A minibinder at the edge of a DUF3052 domain

The target is a DUF3052 domain-containing protein from a freshwater metagenome. Its site centres on a strand bearing small hydroxyl side chains and a leucine, with positively charged residues nearby. The binder is a 90-residue helical miniprotein. All structures and effects on binding described here are a prediction model's estimates, and none has been measured.

Target sequence: MRMGFAAGELILEVGYGPDCDDVLRSEISKITGTQLIDGQTTEVVDAVILWWREGDGDLVDELMDALTYLTETGPIWVLTPKLGRDGHVDSSEIQDAAPIAGLSQTSTLALAKDWVGTRLVARKAGKR

Starting binder: SLKEELKEKAYELLKKINDYAKDSEVYYDPNYIKELDDGILDEDDYDEIINFIEDNIKEEAEEEGDEKGIEFAEKMIKKAEEMKEKLKKL

A model of the two together, with the target as the first chain:
Amino acid sequence: MRMGFAAGELILEVGYGPDCDDVLRSEISKITGTQLIDGQTTEVVDAVILWWREGDGDLVDELMDALTYLTETGPIWVLTPKLGRDGHVDSSEIQDAAPIAGLSQTSTLALAKDWVGTRLVARKAGKR
Amino acid sequence: SLKEELKEKAYELLKKINDYAKDSEVYYDPNYIKELDDGILDEDDYDEIINFIEDNIKEEAEEEGDEKGIEFAEKMIKKAEEMKEKLKKL
């Protein structure tokens, strides 16, 4: 699985809407065997999927909010519209926001027809 | 030194992968290495890079019947595995 999800993982989904890719969401749920969690939860999640478009607000704030639900080592996948699509987000915006939220970017993937995924993980501080 | 060799080889590996996959909209950010305290990828980092190569280069090449792409991916995975083994000597 290109995003590295495994069976039984809990995935928080933020920013879902009519422009999102339901095929990708179905593929993820098929691999995990769990439904994407959409909204406030009391459970700690293994990963976050954040659908993010130009004009959605403050990316640092959303990353910080997502971190409150996430395991210590889990990724945040920021999904942004590709160049040429409504709501396109320049890669520099993610590059600038990630370190402020204490995150490092690892990979960027074309995950769907209209969407690029950028994988963010907590900066390694201490043991790994 | 072994540490300097591992650091240089890590950059070289990511550069080769990114250059190969330039038109495939996949990218592994070499600046990640600079954010590490000593610039050394750990075993989990290499496992993630290997998975990235398998999922985004090798599998795509297999689907397209691109034998040269498969060979490239396997060569890069082998290099990453060798570097992962060298880590155990630090």
């Amino acid at each position: 699985m290109r995003m590295g999800f495994a069976a039984g993982e809990l995935i928080l989904e933020v920013g879902y809407g009519p422009d999102c890719d339901d095929v990708l969401r179905s593929e993820i749920s098929k691999i995990t065997g769990t439904q994407l969690i959409d909204g406030q939860t009391t459970e700690v999640v293994d990963a976050v999927i954040l659908w993010w478009r130009e004009g959605d607000g403050d990316l640092v704030d959303e990353l910080m909010d997502a971190l409150t639900y996430l395991t210590e080592t889990g990724p945040i996948w920021v999904l942004t519209p590709k160049l040429g699509r409504d709501g396109h987000v320049d890669s520099s915006e993610i590059q600038d926001a990630a370190p402020i939220a204490g995150l490092s970017q690892t990979s960027t993937l074309a995950l769907a027809k209209d969407w690029v995924g950028t994988r963010l993980v907590a900066r390694k501080a201490g043991k790994r | 030194s072994l540490k300097e060799e591992l650091k240089e080889k890590a950059y070289e590996l990511l550069k080769k992968i990114n250059d190969y996959a330039k038109d495939s909209e996949v990218y592994y950010d070499p600046n990640y290495i600079k954010e590490l305290d000593d610039g050394i990828l750990d075993e989990d980092d290499y496992d993630e890079i290997i998975n990235f190569i398998e999922d985004n280069i090798k599998e795509e090449a297999e689907e397209e019947g691109d034998e040269k792409g498969i060979e490239f991916a396997e060569k890069m995975i082998k290099k990453a595995e060798e570097m992962k083994e060298k880590l155990k000597k630090l």

At the start, binder loop residues 25 to 29 lie along the target strand, making backbone hydrogen bonds to its Thr106, Thr108 and Ala110. The binder's second and third helices add packing and polar contacts. Each trial alters the best design so far, and its replacements are dropped unless it improves on that design.

The first trial, D29T with F52Y, is predicted to be very damaging. Binder Asp29 originally pairs its backbone with target Thr106, while Phe52, in the third helix, rests against target Ser107 and Leu109. The variant cannot be placed reliably, so its contacts are unknown. Branching in the loop or a hydroxyl on the packed ring could be responsible.

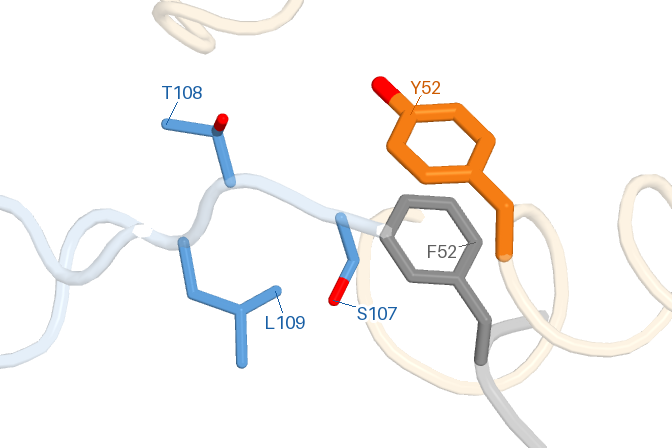
F52Y beside target Ser107, Thr108 and Leu109, with the old side chain gray, the new one orange and target residues blue. Here and below, any dashes link polar atoms that lie close in one sampled model; some don't hold up in repeat predictions, and the text doesn't count them.

Y28F with E35I is far inferior by the score. The binder's loop residue Tyr28 lies against target Thr106 and Ser107, and Glu35, in its second helix, hydrogen-bonds to target Ser104. Both replacements strip polar groups from beside a hydroxyl-rich surface, which may be why no dependable complex emerges.

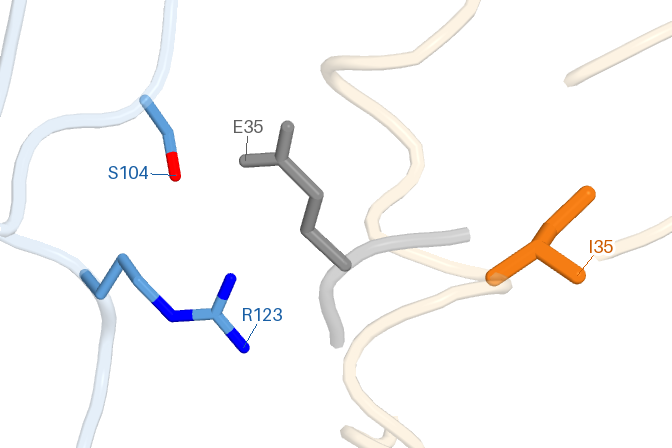
E35I overlaid on the earlier pose, near target Ser104 and Arg123.

V26T with N56D also scores far below the starting design. In the third helix, Asp56 turns packing against target Arg2 into a salt bridge, but in the binder loop Thr26 only grazes target Leu109, where valine sat snugly. Contacts shift elsewhere too, with binder Glu35 and Phe52 losing some packing. The new charge pair apparently cannot offset these losses.

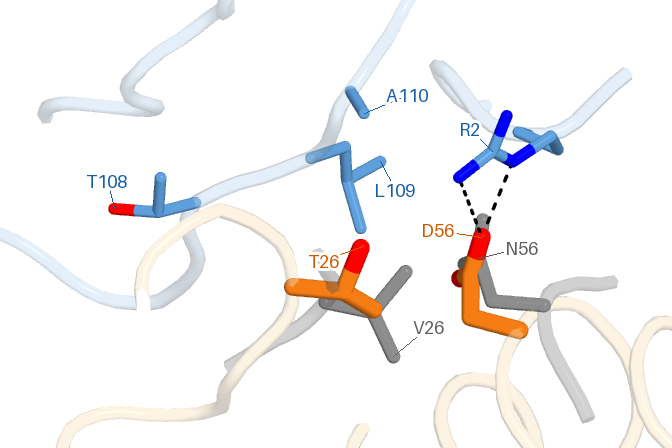
N56D and V26T with target Arg2, Thr108, Leu109 and Ala110.

For E25Y with Y28L, the prediction is severe damage. Binder Glu25 forms a salt bridge with target Lys82, which tyrosine cannot reproduce, and leucine removes the ring lying over target Thr106. Either loss might explain why the binder's placement becomes uncertain.

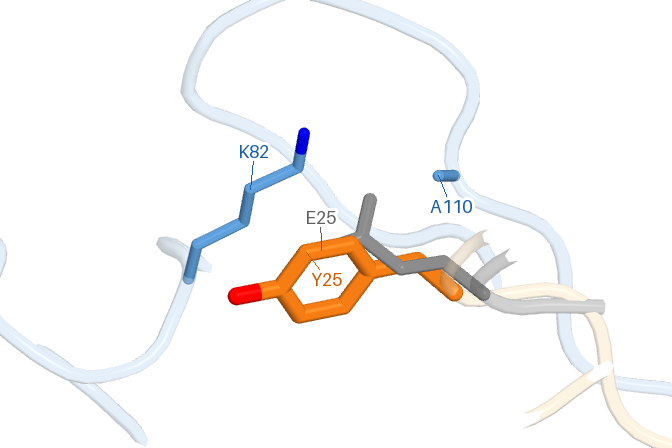
E25Y near target Lys82 and Ala110.

The trial of E35L and E48G is markedly inferior by the score. Leucine cannot make the side-chain hydrogen bond to target Ser104. Glycine removes the salt-bridge partner of target Arg119 and may also loosen the third helix. No reliable structure distinguishes these possibilities.

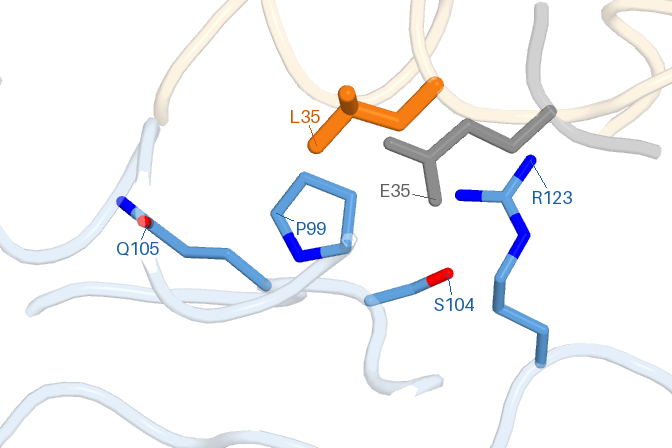
E35L among target Pro99, Ser104, Gln105 and Arg123.

E25H with E35K is expected to do great harm. The binder gives up the acids that meet target Lys82 and Ser104, and finds no settled position. A lysine is plausibly unwelcome at a site already rich in positive charge.

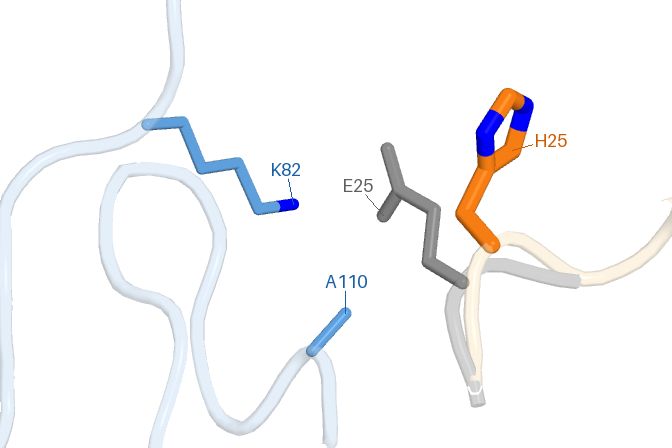
E25H superimposed on the earlier pose, beside target Lys82 and Ala110.

K7R with E25H is likewise far inferior by the score, and its placement is unresolved. Lys7, in the binder's first helix, has no lasting target contact, and arginine keeps its charge. Suspicion therefore falls on losing the Glu25 salt bridge, although that change is not tested alone.

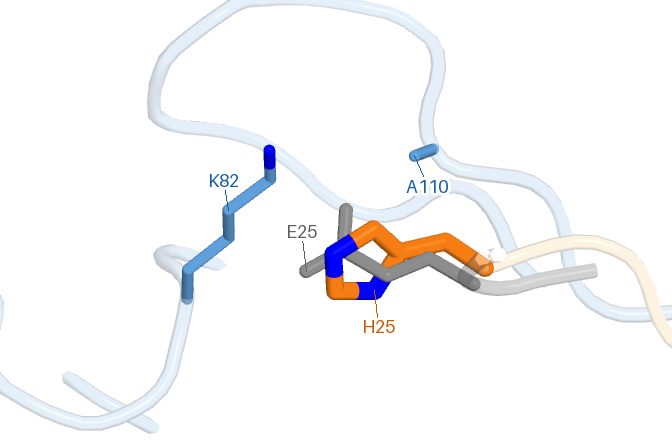
E25H with target Lys82 and Ala110.

Heavy damage is predicted for E35R with E48W. Arginine reverses the charge facing target Ser104, and tryptophan puts a bulky neutral ring where an acid paired with target Arg119. Poorer charge complementarity is a likely cause, but there is no trustworthy complex to inspect.

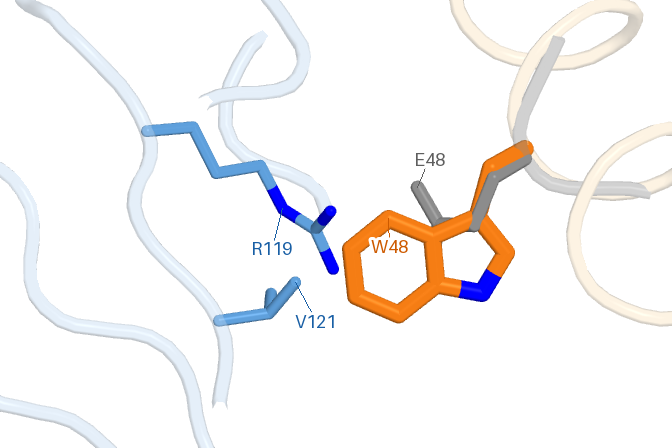
E48W overlaid on the earlier pose, near target Arg119 and Val121.

I17L with Y27F is predicted to be advantageous, and both replacements are carried forward. Position 17, in the first helix, has no steady target contact before or after. Binder Tyr27 paired its backbone with target Thr108, whereas Phe27 makes a backbone hydrogen bond to target Ser107 and leans on Leu109. Binder Glu25 switches its salt bridge from target Lys82 to Arg2 and also settles against Leu109, keeping a different hydrogen bond to target Ala110. Removing the hydroxyl may suit the ring to this nonpolar patch, though an effect of Leu17 on the fold cannot be excluded.

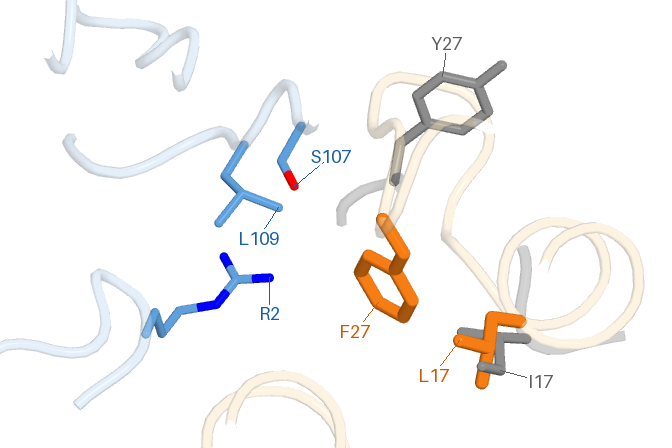
Y27F and I17L, with the old binder overlaid on the new pose, near target Arg2, Ser107 and Leu109.

D42N with D55Q is inferior by the score to this new best design so far. The binder's loop residue Asp42 forms salt bridges with target Lys124 and Arg128, while Asn42 merely brushes target Lys127. In the third helix, Gln55 keeps the contact with target Met1, so the lost charge at 42 seems the likelier cause.

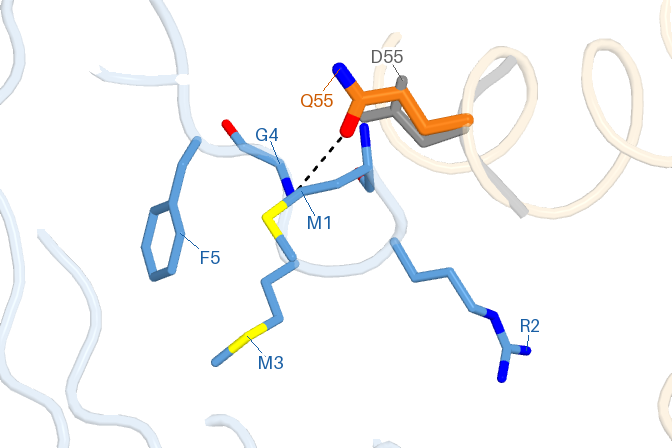
D55Q beside target residues Met1 through Phe5.

E25L with D42N is predicted to be highly damaging. Leucine might still lie against target Leu109, but the pair removes the acids that meet target Arg2, Lys124 and Arg128. Losing anchors at both ends of the site could explain the lack of a convincing complex.

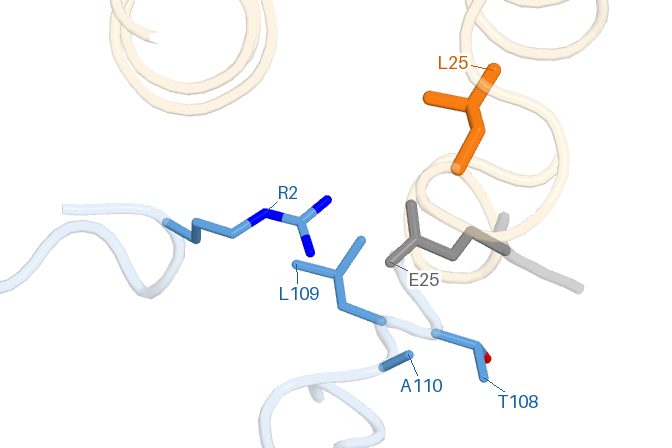
E25L set on the earlier pose, with target Arg2, Thr108, Leu109 and Ala110.

With E25Q and D45S, the score falls steeply. Binder Gln25 pairs its backbone with target Ala110 but has no salt bridge to Arg2, and Ser45, in the third helix, lets go of target Lys124. The backbone bond to target Thr108 also moves from binder Val26 to Phe27. The loop thus slips toward its starting arrangement, suggesting that the charges help to align it.

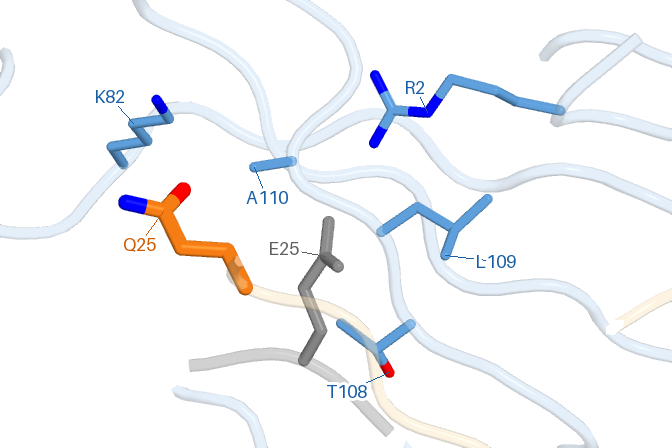
E25Q among target Arg2, Lys82, Thr108, Leu109 and Ala110.

L41M with E43Y is superior by the score and becomes the best design so far. The binder's loop residue Leu41 only skimmed target Arg128, and neither Met41 nor position 43, in the third helix, has a steady target contact. Binder Asp45 now packs against its salt-bridge partner, target Lys124. The benefit may be indirect, as the replaced residues' contacts do not explain it.

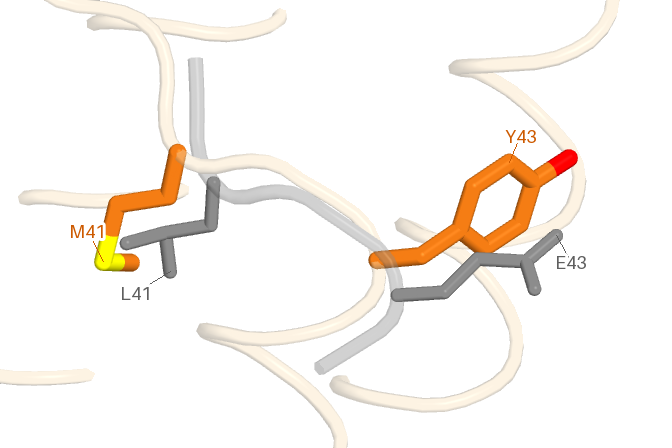
L41M and E43Y, with no target residue close enough to be drawn.

F27E with L36I is predicted to be strongly damaging, leaving the binder without a clear position. Glutamate brings a charge to where the ring met target Leu109, probably a poor match. Isoleucine also reshapes the loop side chain that rests on target Lys124.

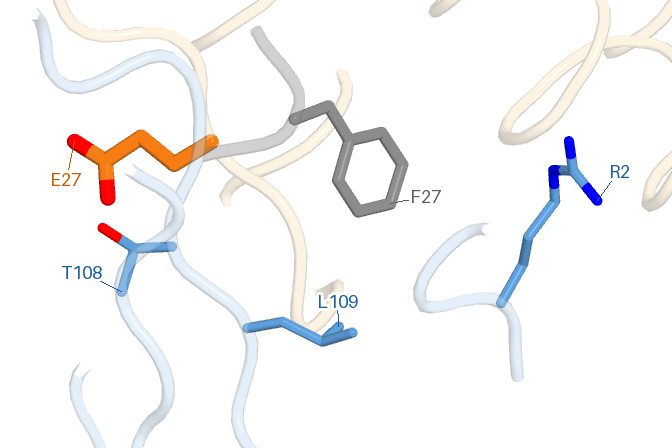
F27E near target Arg2, Thr108 and Leu109.

E25K with D29E proves far inferior by the score. Binder Lys25 would be expected to repel target Arg2, and Glu29 lengthens a side chain fitted against target Thr106. The modelled complex is too uncertain to show which matters more.

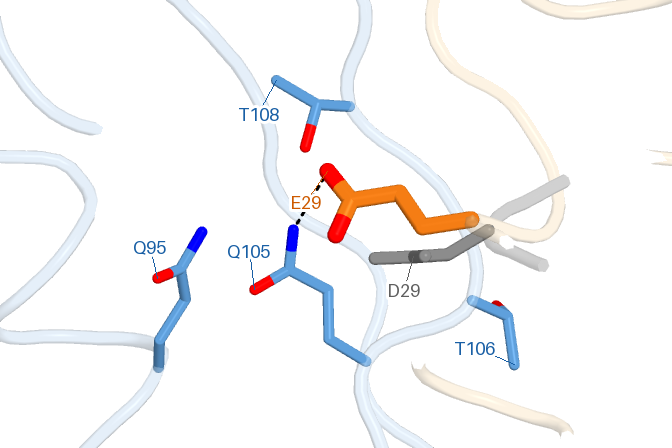
D29E with target Gln95, Gln105, Thr106 and Thr108.

F27Y with D29E brings another large predicted loss and no reliable placement. It restores the hydroxyl on the ring beside target Leu109 and again extends the acid at target Thr106. Since the starting design accommodates Tyr27, Glu29 is the stronger suspect.

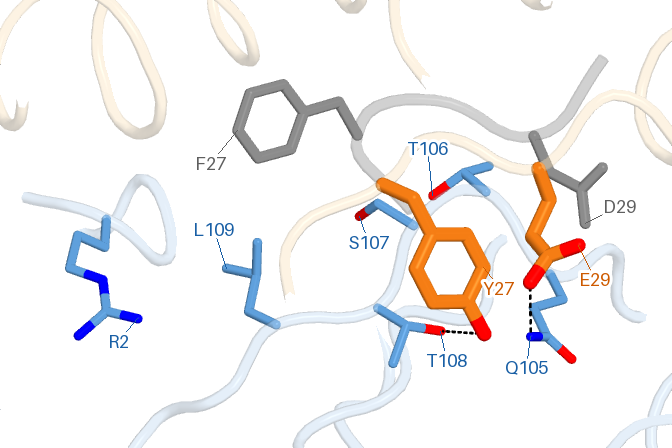
F27Y and D29E alongside target Arg2 and Gln105 through Leu109.

D29N with L36D is computed to be very damaging. Asparagine keeps the size of the residue at target Thr106 but drops its charge, and aspartate removes the nonpolar surface against target Lys124. No firm complex results, so simply adding an acid near that lysine appears insufficient.

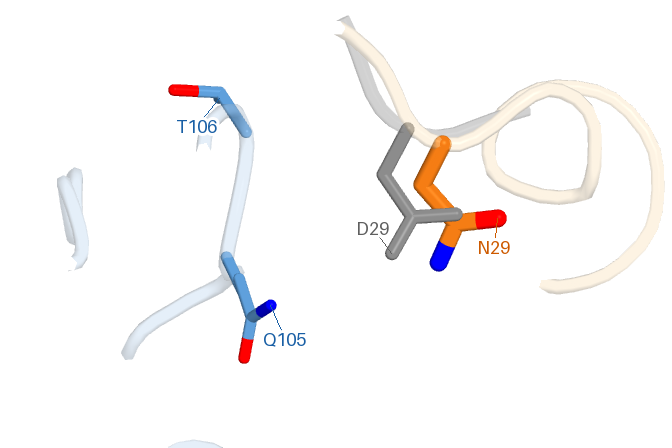
D29N overlaid on the earlier pose, beside target Gln105 and Thr106.

V26I with L36N is much inferior by the score. Binder Val26 both pairs with and rests on target Thr108, where extra bulk might crowd the backbone. Asparagine may be a poor substitute for leucine along the hydrocarbon stem of target Lys124. The new contacts cannot be established.

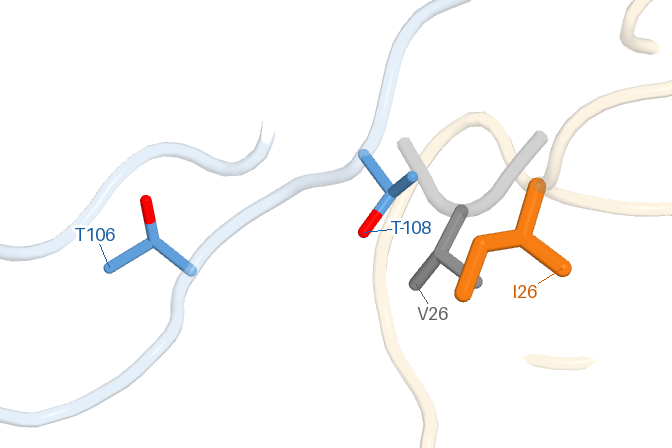
V26I near target Thr106 and Thr108.

D45S with D55N is predicted to be severely damaging, with no secure placement. Serine cannot keep the salt bridge to target Lys124, whereas asparagine could plausibly still touch target Met1. This points to binder Asp45, although neither trial containing D45S isolates it.

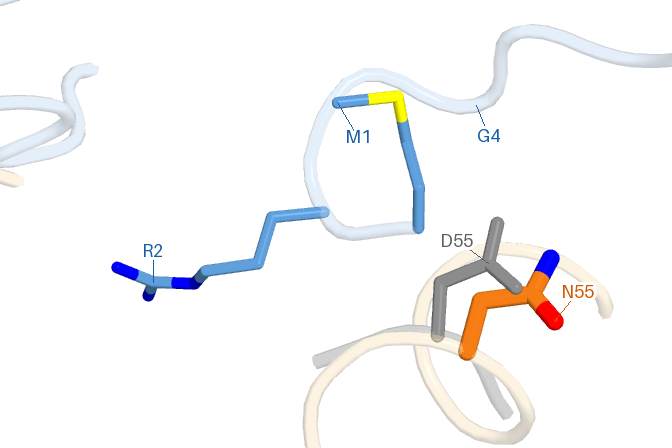
D55N superimposed on the earlier pose, near target Met1, Arg2 and Gly4.

The overall best design carries I17L, Y27F, L41M and E43Y. It is far superior to the start by the score, and its interface is predicted with confidence.

Final binder: SLKEELKEKAYELLKKLNDYAKDSEVFYDPNYIKELDDGIMDYDDYDEIINFIEDNIKEEAEEEGDEKGIEFAEKMIKKAEEMKEKLKKL

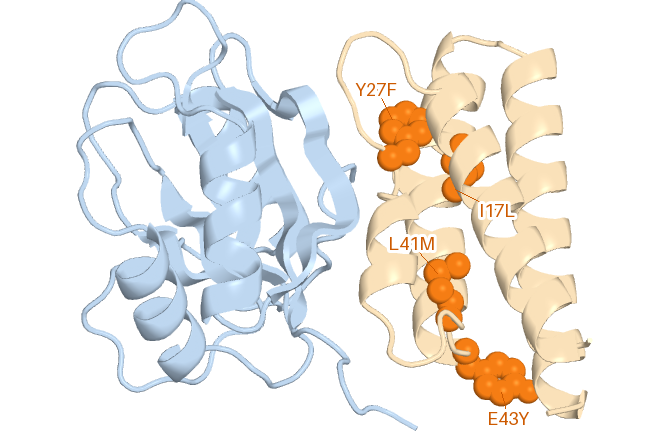
The final complex, with the target pale blue, the binder pale orange and the I17L, Y27F, L41M and E43Y side chains as orange spheres.

Against this target, the predictions favor a loop that pairs with the exposed strand, through binder Val26 at target Thr108 and binder Asp29 at target Thr106. They favor nonpolar rings, binder Phe27 and Phe52, against target Leu109, while binder Tyr28, Tyr32 and Glu35 cover the more polar stretch at target Ser104 and Thr106. Around this core, binder acids meet target bases: Glu25 with Arg2, Asp42 with Lys124 and Lys127, Asp45 with Lys124, and Glu48 with Arg119. Binder Leu36 adds nonpolar packing at target Lys124, and binder Asn56 hydrogen-bonds to target Arg2. The binder's Leu17, Met41 and Tyr43 come with the improvements but make no steady contact.

Because the replacements come in pairs, each single preference remains an inference. Taken together, the predictions argue against neutralizing or reversing the interface acids, putting polar groups at binder positions 27, 36 and 52, or making even conservative changes to the strand-pairing residues at 26 and 29.